Designing a minibinder against a bacterial 8-oxo-dGTP diphosphatase

The target is 8-oxo-dGTP diphosphatase from a Clostridiales bacterium.

Target sequence: MSEGHGEILVVAALIAGPPHNGLPTWLLTRRSTPGAGYGQWELPGGKVEPGESPADALVRELQEELSITARIGRRRHVLSYKYPARRVILISFEVESEEKTWQLSVHDEARFVTAAEALTLPLLPADFYLFDDLMN

Starting binder: MSEEEREEERERIEKLAKRLVEELRGPIDELERLLDEGAPPEEVLEVLREIVEEVEEETEKEGLDFTRVFEKVLRAR

Predicted starting complex, target first:
Amino acid sequence: MSEGHGEILVVAALIAGPPHNGLPTWLLTRRSTPGAGYGQWELPGGKVEPGESPADALVRELQEELSITARIGRRRHVLSYKYPARRVILISFEVESEEKTWQLSVHDEARFVTAAEALTLPLLPADFYLFDDLMN
Amino acid sequence: MSEEEREEERERIEKLAKRLVEELRGPIDELERLLDEGAPPEEVLEVLREIVEEVEEETEKEGLDFTRVFEKVLRAR
Repeated sequence: MSEGHGEILVVAALIAGPPHNGLPTWLLTRRSTPGAGYGQWELPGGKVEPGESPADALVRELQEELSITARIGRRRHVLSYKYPARRVILISFEVESEEKTWQLSVHDEARFVTAAEALTLPLLPADFYLFDDLMN
Repeated sequence: MSEEEREEERERIEKLAKRLVEELRGPIDELERLLDEGAPPEEVLEVLREIVEEVEEETEKEGLDFTRVFEKVLRAR
């Protein structure tokens, strides 16, 4: 009853961009709001709220963060990372969008990057493991 | 750690992950069903806890990185 923050479920979007030198690219965004993770890069997404499915949460988050209408595709990753305060379980989905430009609300930059490029950025810890996997 | 030791660890991680995928087929199939049905987060988390507990137990026994094994167990094809 009092354990409402031992685990949280987070969803994240893999939005493909134009390939770079024949390698896939993915949309990354840099956090600009105060708090944990300020200035770090992440896949767009967020917490799943009570009463909503993971896919619905991702649609909501992408509308809020990027002002896009997302179509949620296949699940790609499930990662579990233990932060000091709680365990985060992240589910990534392939995402398609008709919009190819973004209106950022809580991020100050968005960039299509290869997995190798992503690994050179200050990533949130769970996202690091995700891109390490995409490097294969 | 040497490159040879890193390669051995990667091979052990792959081997354990392959075994765990088979042992956890039930819970993994249930996770996929819940995601397809649009289940709420508490149901998804309950199945994920089951998978986390098993992967934690097995990686502790073998001294392997939990996060890397867990990722490979749940990796989509």

All structures and changes in binding described here are computed, not measured.

1. The first mutant is L45Q/E56Q, in the binder's second helix, where L45 rests against target L9 and E56 forms a salt bridge with target R87. Predicted affinity falls, and the starting binder remains the working design. Q45 keeps the L9 contact and hydrogen-bonds to the backbone of target E7, while Q56 only grazes R87. The lost charge pair, the polar amide beside a leucine, or both may be responsible.

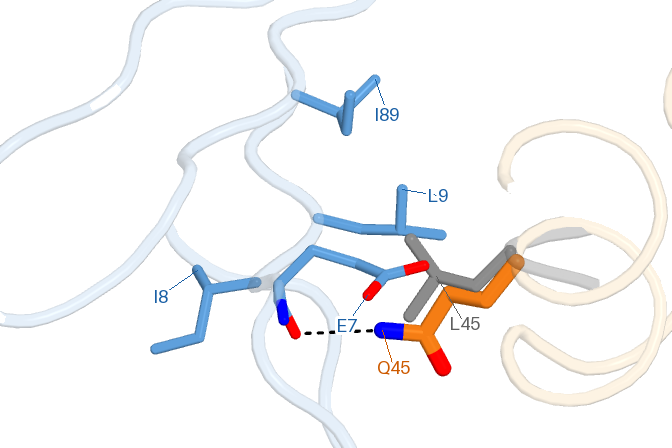
L45Q near target E7, L9 and I89, with the old side chain gray, the new one orange and target residues blue. Dashes in these pictures mark polar contacts in a single prediction; the text goes by what most predictions agree on, which may be fewer bonds.

2. L35Y replaces a first-helix leucine that lies against target P54 and R75. The predicted affinity drops sharply, and the swap is discarded. Y35 hardly reaches R75 and leaves P54, while binder A76 loses its backbone hydrogen bond to target R76. The larger, rigid ring probably fits poorly and shifts the binder.

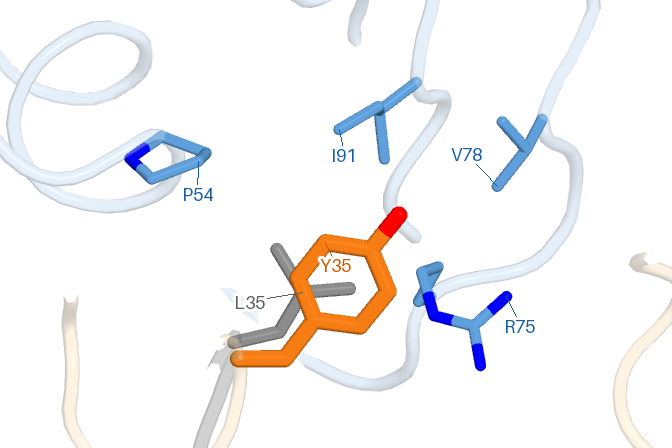
L35Y among target P54, R75, V78 and I91.

3. L74D/R75K alters the end of the third helix. Binder L74 touches target V78 and makes a backbone hydrogen bond to target R75, while binder R75 pairs with target D133. Predicted affinity falls steeply, so neither swap is kept. K75 preserves the salt bridge and D74 bonds to the backbone of V78, but binder A76 again parts from target R76. A charge against the nonpolar V78 is the likelier culprit, though the swaps are not separated.

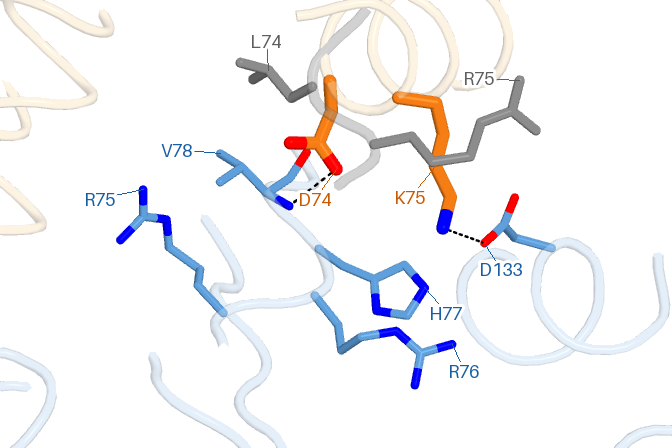
L74D/R75K beside target R75, R76, H77, V78 and D133.

4. R68Y changes a third-helix arginine that leans on target Y129 and forms a salt bridge with target D132. Predicted affinity holds steady, and the working design stands. Y68 still meets Y129 and hydrogen-bonds to D132, apparently covering both of the arginine's roles.

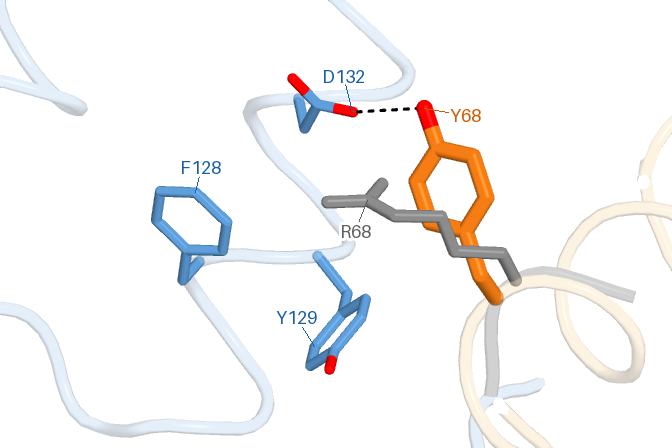
R68Y near target F128, Y129 and D132.

5. In A39V/V44W, the loop residue A39 skims target E52, S53 and P54, and V44 in the second helix contacts target L9. There is no appreciable change in predicted affinity, and the mutant is set aside. V39 remains peripheral, while W44 spans target L9 and I91. Binder E32 loses its salt bridge to target R75 as binder D36 gains one, so gains and losses may cancel.

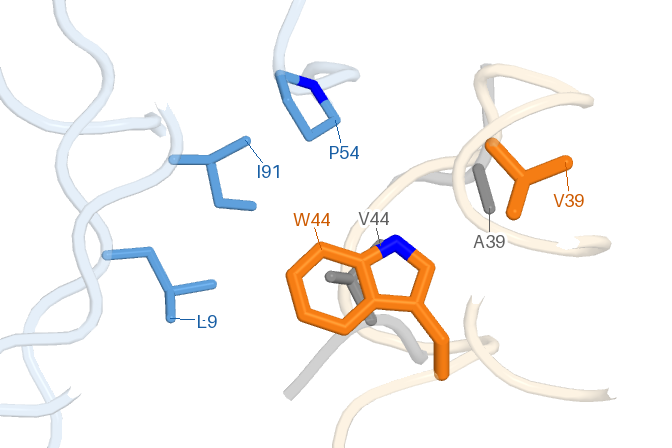
V44W, from A39V/V44W, near target L9, P54 and I91.

6. E71M replaces a third-helix glutamate that sits against target L79 and close to the like charge of target D133. Predicted affinity rises, and this mutant becomes the working design. M71 retains those neighbors and also reaches target Y129 and L130. Nearby, binder D65 and T67 gain hydrogen bonds to target Y129 and the S80 backbone, respectively. Methionine probably helps both by removing repulsion and by fitting a largely hydrophobic patch.

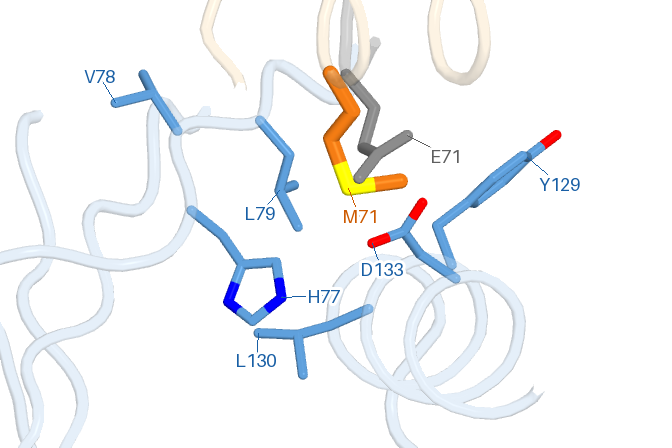
E71M among target L79, Y129, L130 and D133.

7. V44L/L45I changes adjacent residues in the second helix. V44 touches target L9, and L45 now touches target E7, L9 and I89. Predicted affinity rises again, and both swaps join E71M in the working design. L44 extends to target P54 while holding L9, and I45 keeps E7 and L9 but gives up I89. A closer hydrophobic fit around L9 is plausible, although neither swap can be credited alone.

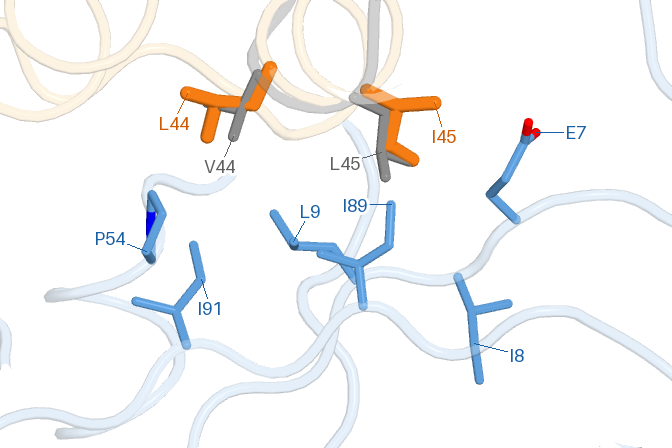
V44L/L45I near target E7, L9, P54 and I89.

8. R68Y is tried in this new background, where the arginine still contacts target Y129 and pairs with D132. The mutant matches the working design in predicted affinity and is not adopted. Y68 lies against both residues and hydrogen-bonds to D132, which suggests that the partner of this aspartate need not be charged.

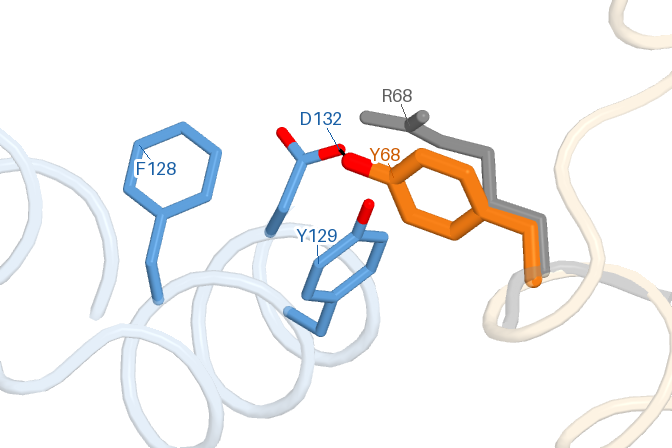
R68Y beside target Y129 and D132.

9. E3A removes a glutamate near the start of the first helix, with no persistent target contact. Predicted affinity is unmoved, and E3 stays. Alanine makes no lasting contact either, as expected away from the interface.

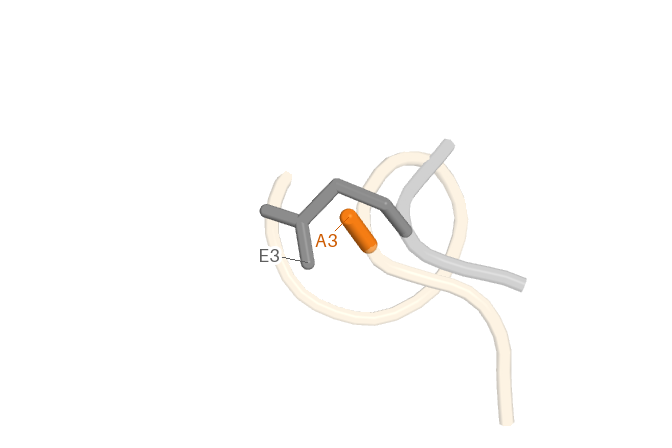
E3A, with no target residue close enough to draw.

10. T67V/R75K replaces a third-helix threonine that touches target Y129 and hydrogen-bonds to the backbone of target S80, along with binder R75, which now only brushes target R75. With predicted affinity essentially level, neither swap is kept. V67 maintains the Y129 contact without the hydrogen bond, and K75 remains marginal. Valine resembles threonine in shape, which may matter more here than the hydroxyl.

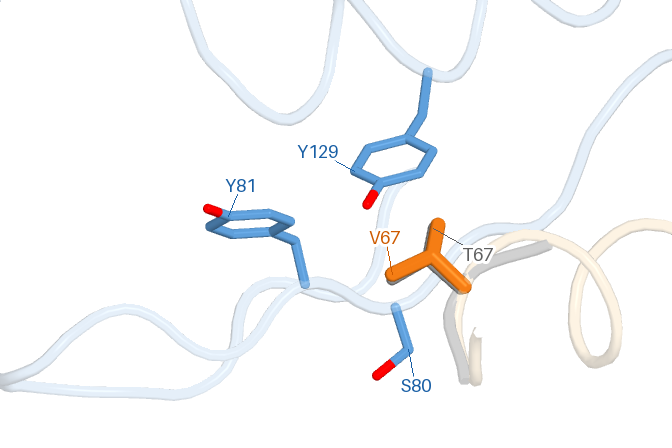
T67V near target S80, Y81 and Y129.

11. L35Y returns, with the leucine now only lightly touching target P54, R75 and I91. Predicted affinity falls, and L35 is retained. Y35 settles against target R75, while binder L74 loses its backbone hydrogen bond to that residue. As before, the ring seems to disturb its surroundings more than it adds to them.

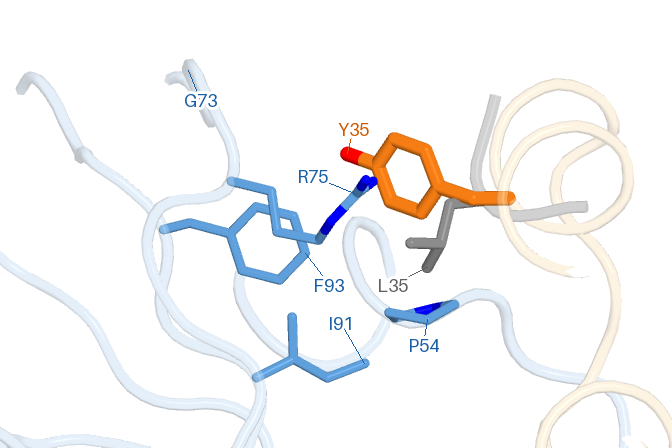
L35Y near target P54, R75, I91 and F93.

12. L74N changes the leucine that contacts target V78 and bonds through its backbone to target R75. Predicted affinity stays about the same, as does the working design. N74 preserves both interactions. Since a neutral polar residue is tolerated, the loss with L74D/R75K more likely reflects aspartate's charge than the absence of leucine.

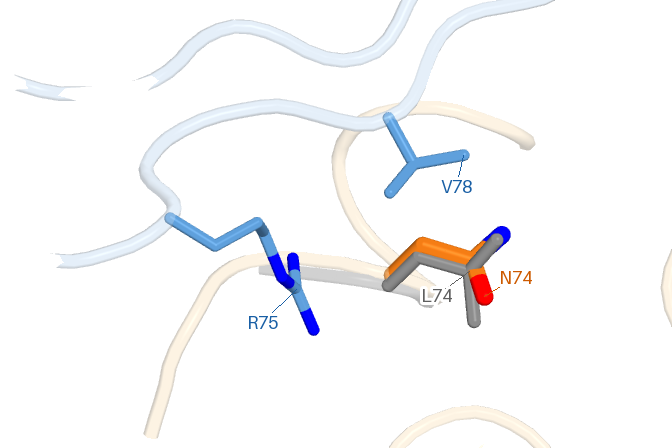
L74N beside target R75 and V78.

13. P40A replaces the proline just before the second helix, which rests on target G51. The swap makes little difference to predicted affinity and is not carried forward. A40 still meets G51, although binder P41 loses touch with target E49. This loop contact does not appear to require proline's ring.

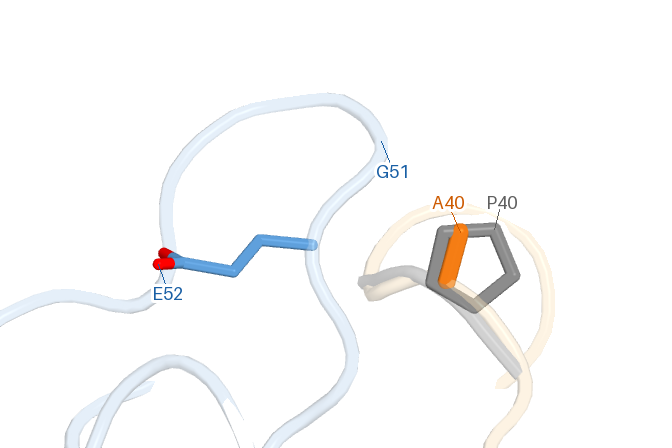
P40A near target G51 and E52.

14. L48D changes a mid-helix leucine that sits against target I89. Down goes the predicted affinity, and the working design keeps L48. D48 still touches I89 but lies near the like charge of target E7, and binder L44 loses its contacts with target L9 and P54. Repulsion and the cost of stripping water from a carboxylate probably both contribute.

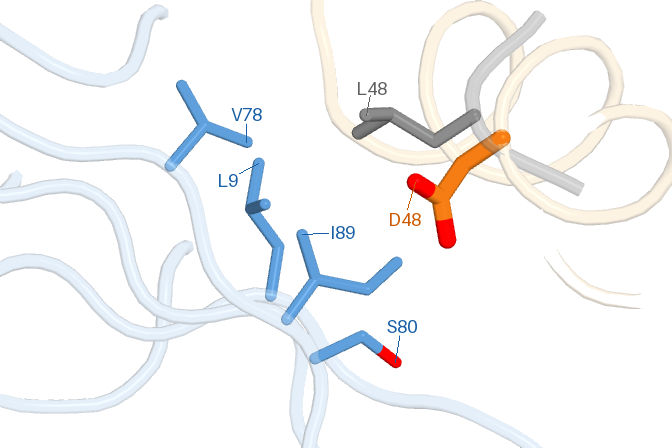
L48D among target L9, V78, S80 and I89.

15. V52I/R68Y combines a swap in the second helix, where V52 contacts target R87, with the swap at the arginine facing target Y129 and D132. Predicted affinity neither rises nor falls noticeably, and the pair is set aside. I52 additionally reaches target I89, and Y68 again hydrogen-bonds to D132. The extra contact appears to add little.

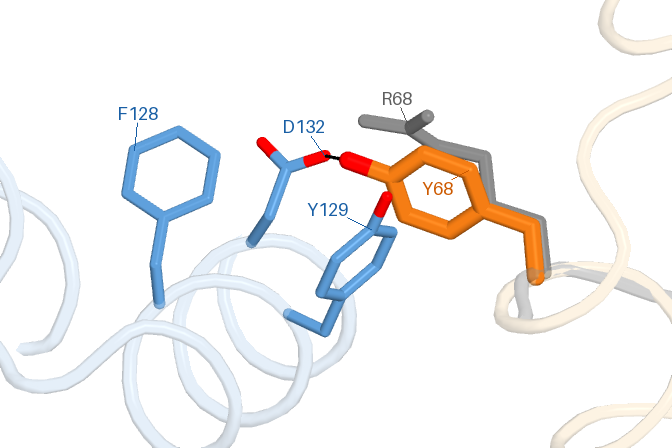
R68Y, from V52I/R68Y, near target F128, Y129 and D132.

16. V52I/A76L enlarges the valine beside target R87 and the C-terminal alanine that lies against target R75 and R76. Predicted affinity is much as before, leaving the working design unchanged. I52 touches target S80, R87 and I89, while L76 moves over to target V78 and binder L74 loses its backbone bond to target R75. The new contacts may simply offset those given up.

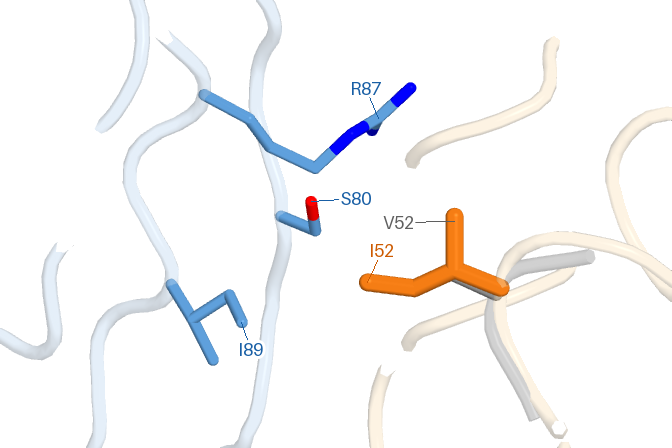
V52I near target S80, R87 and I89.

The best design is V44L/L45I/E71M, reached in mutant 7, with higher predicted affinity than the starting binder and a confidently modelled interface.

Final binder: MSEEEREEERERIEKLAKRLVEELRGPIDELERLLDEGAPPEELIEVLREIVEEVEEETEKEGLDFTRVFMKVLRAR

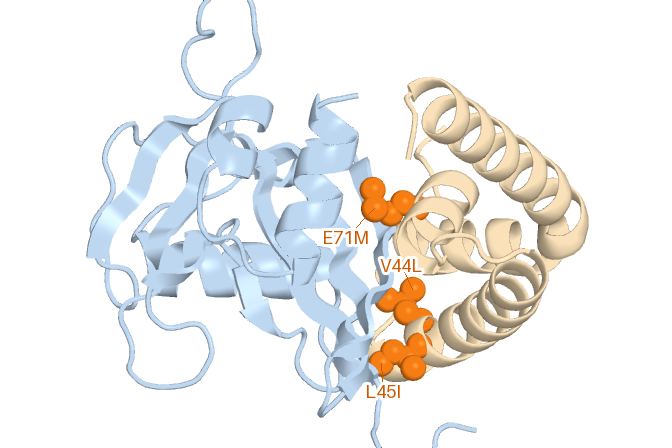
The final complex, with the target pale blue, the binder pale orange and the changed side chains as orange spheres.

The predictions favor hydrophobic side chains over the target's strands, flanked by polar contacts. Binder L44, I45 and L48 cover target L9, P54 and I89, while F70 lies across target V78, L79 and S80. Position 71 favors methionine over glutamate, reaching target L79 and Y129 without repelling D133. Around these, binder E32, R49 and E56 form salt bridges with target R75, E7 and R87, respectively, although none is tested alone.

Other positions are more permissive in the models. Position 68 accepts arginine or tyrosine against target Y129 and D132, and position 74 accepts leucine or asparagine. Extra bulk at 52 and 76 brings no evident gain in the combinations tried. The predictions argue against tyrosine at 35 and acidic residues at 48 and 71. With less certainty, because the swaps come in pairs, they also disfavor aspartate at 74 and glutamine at 45 and 56.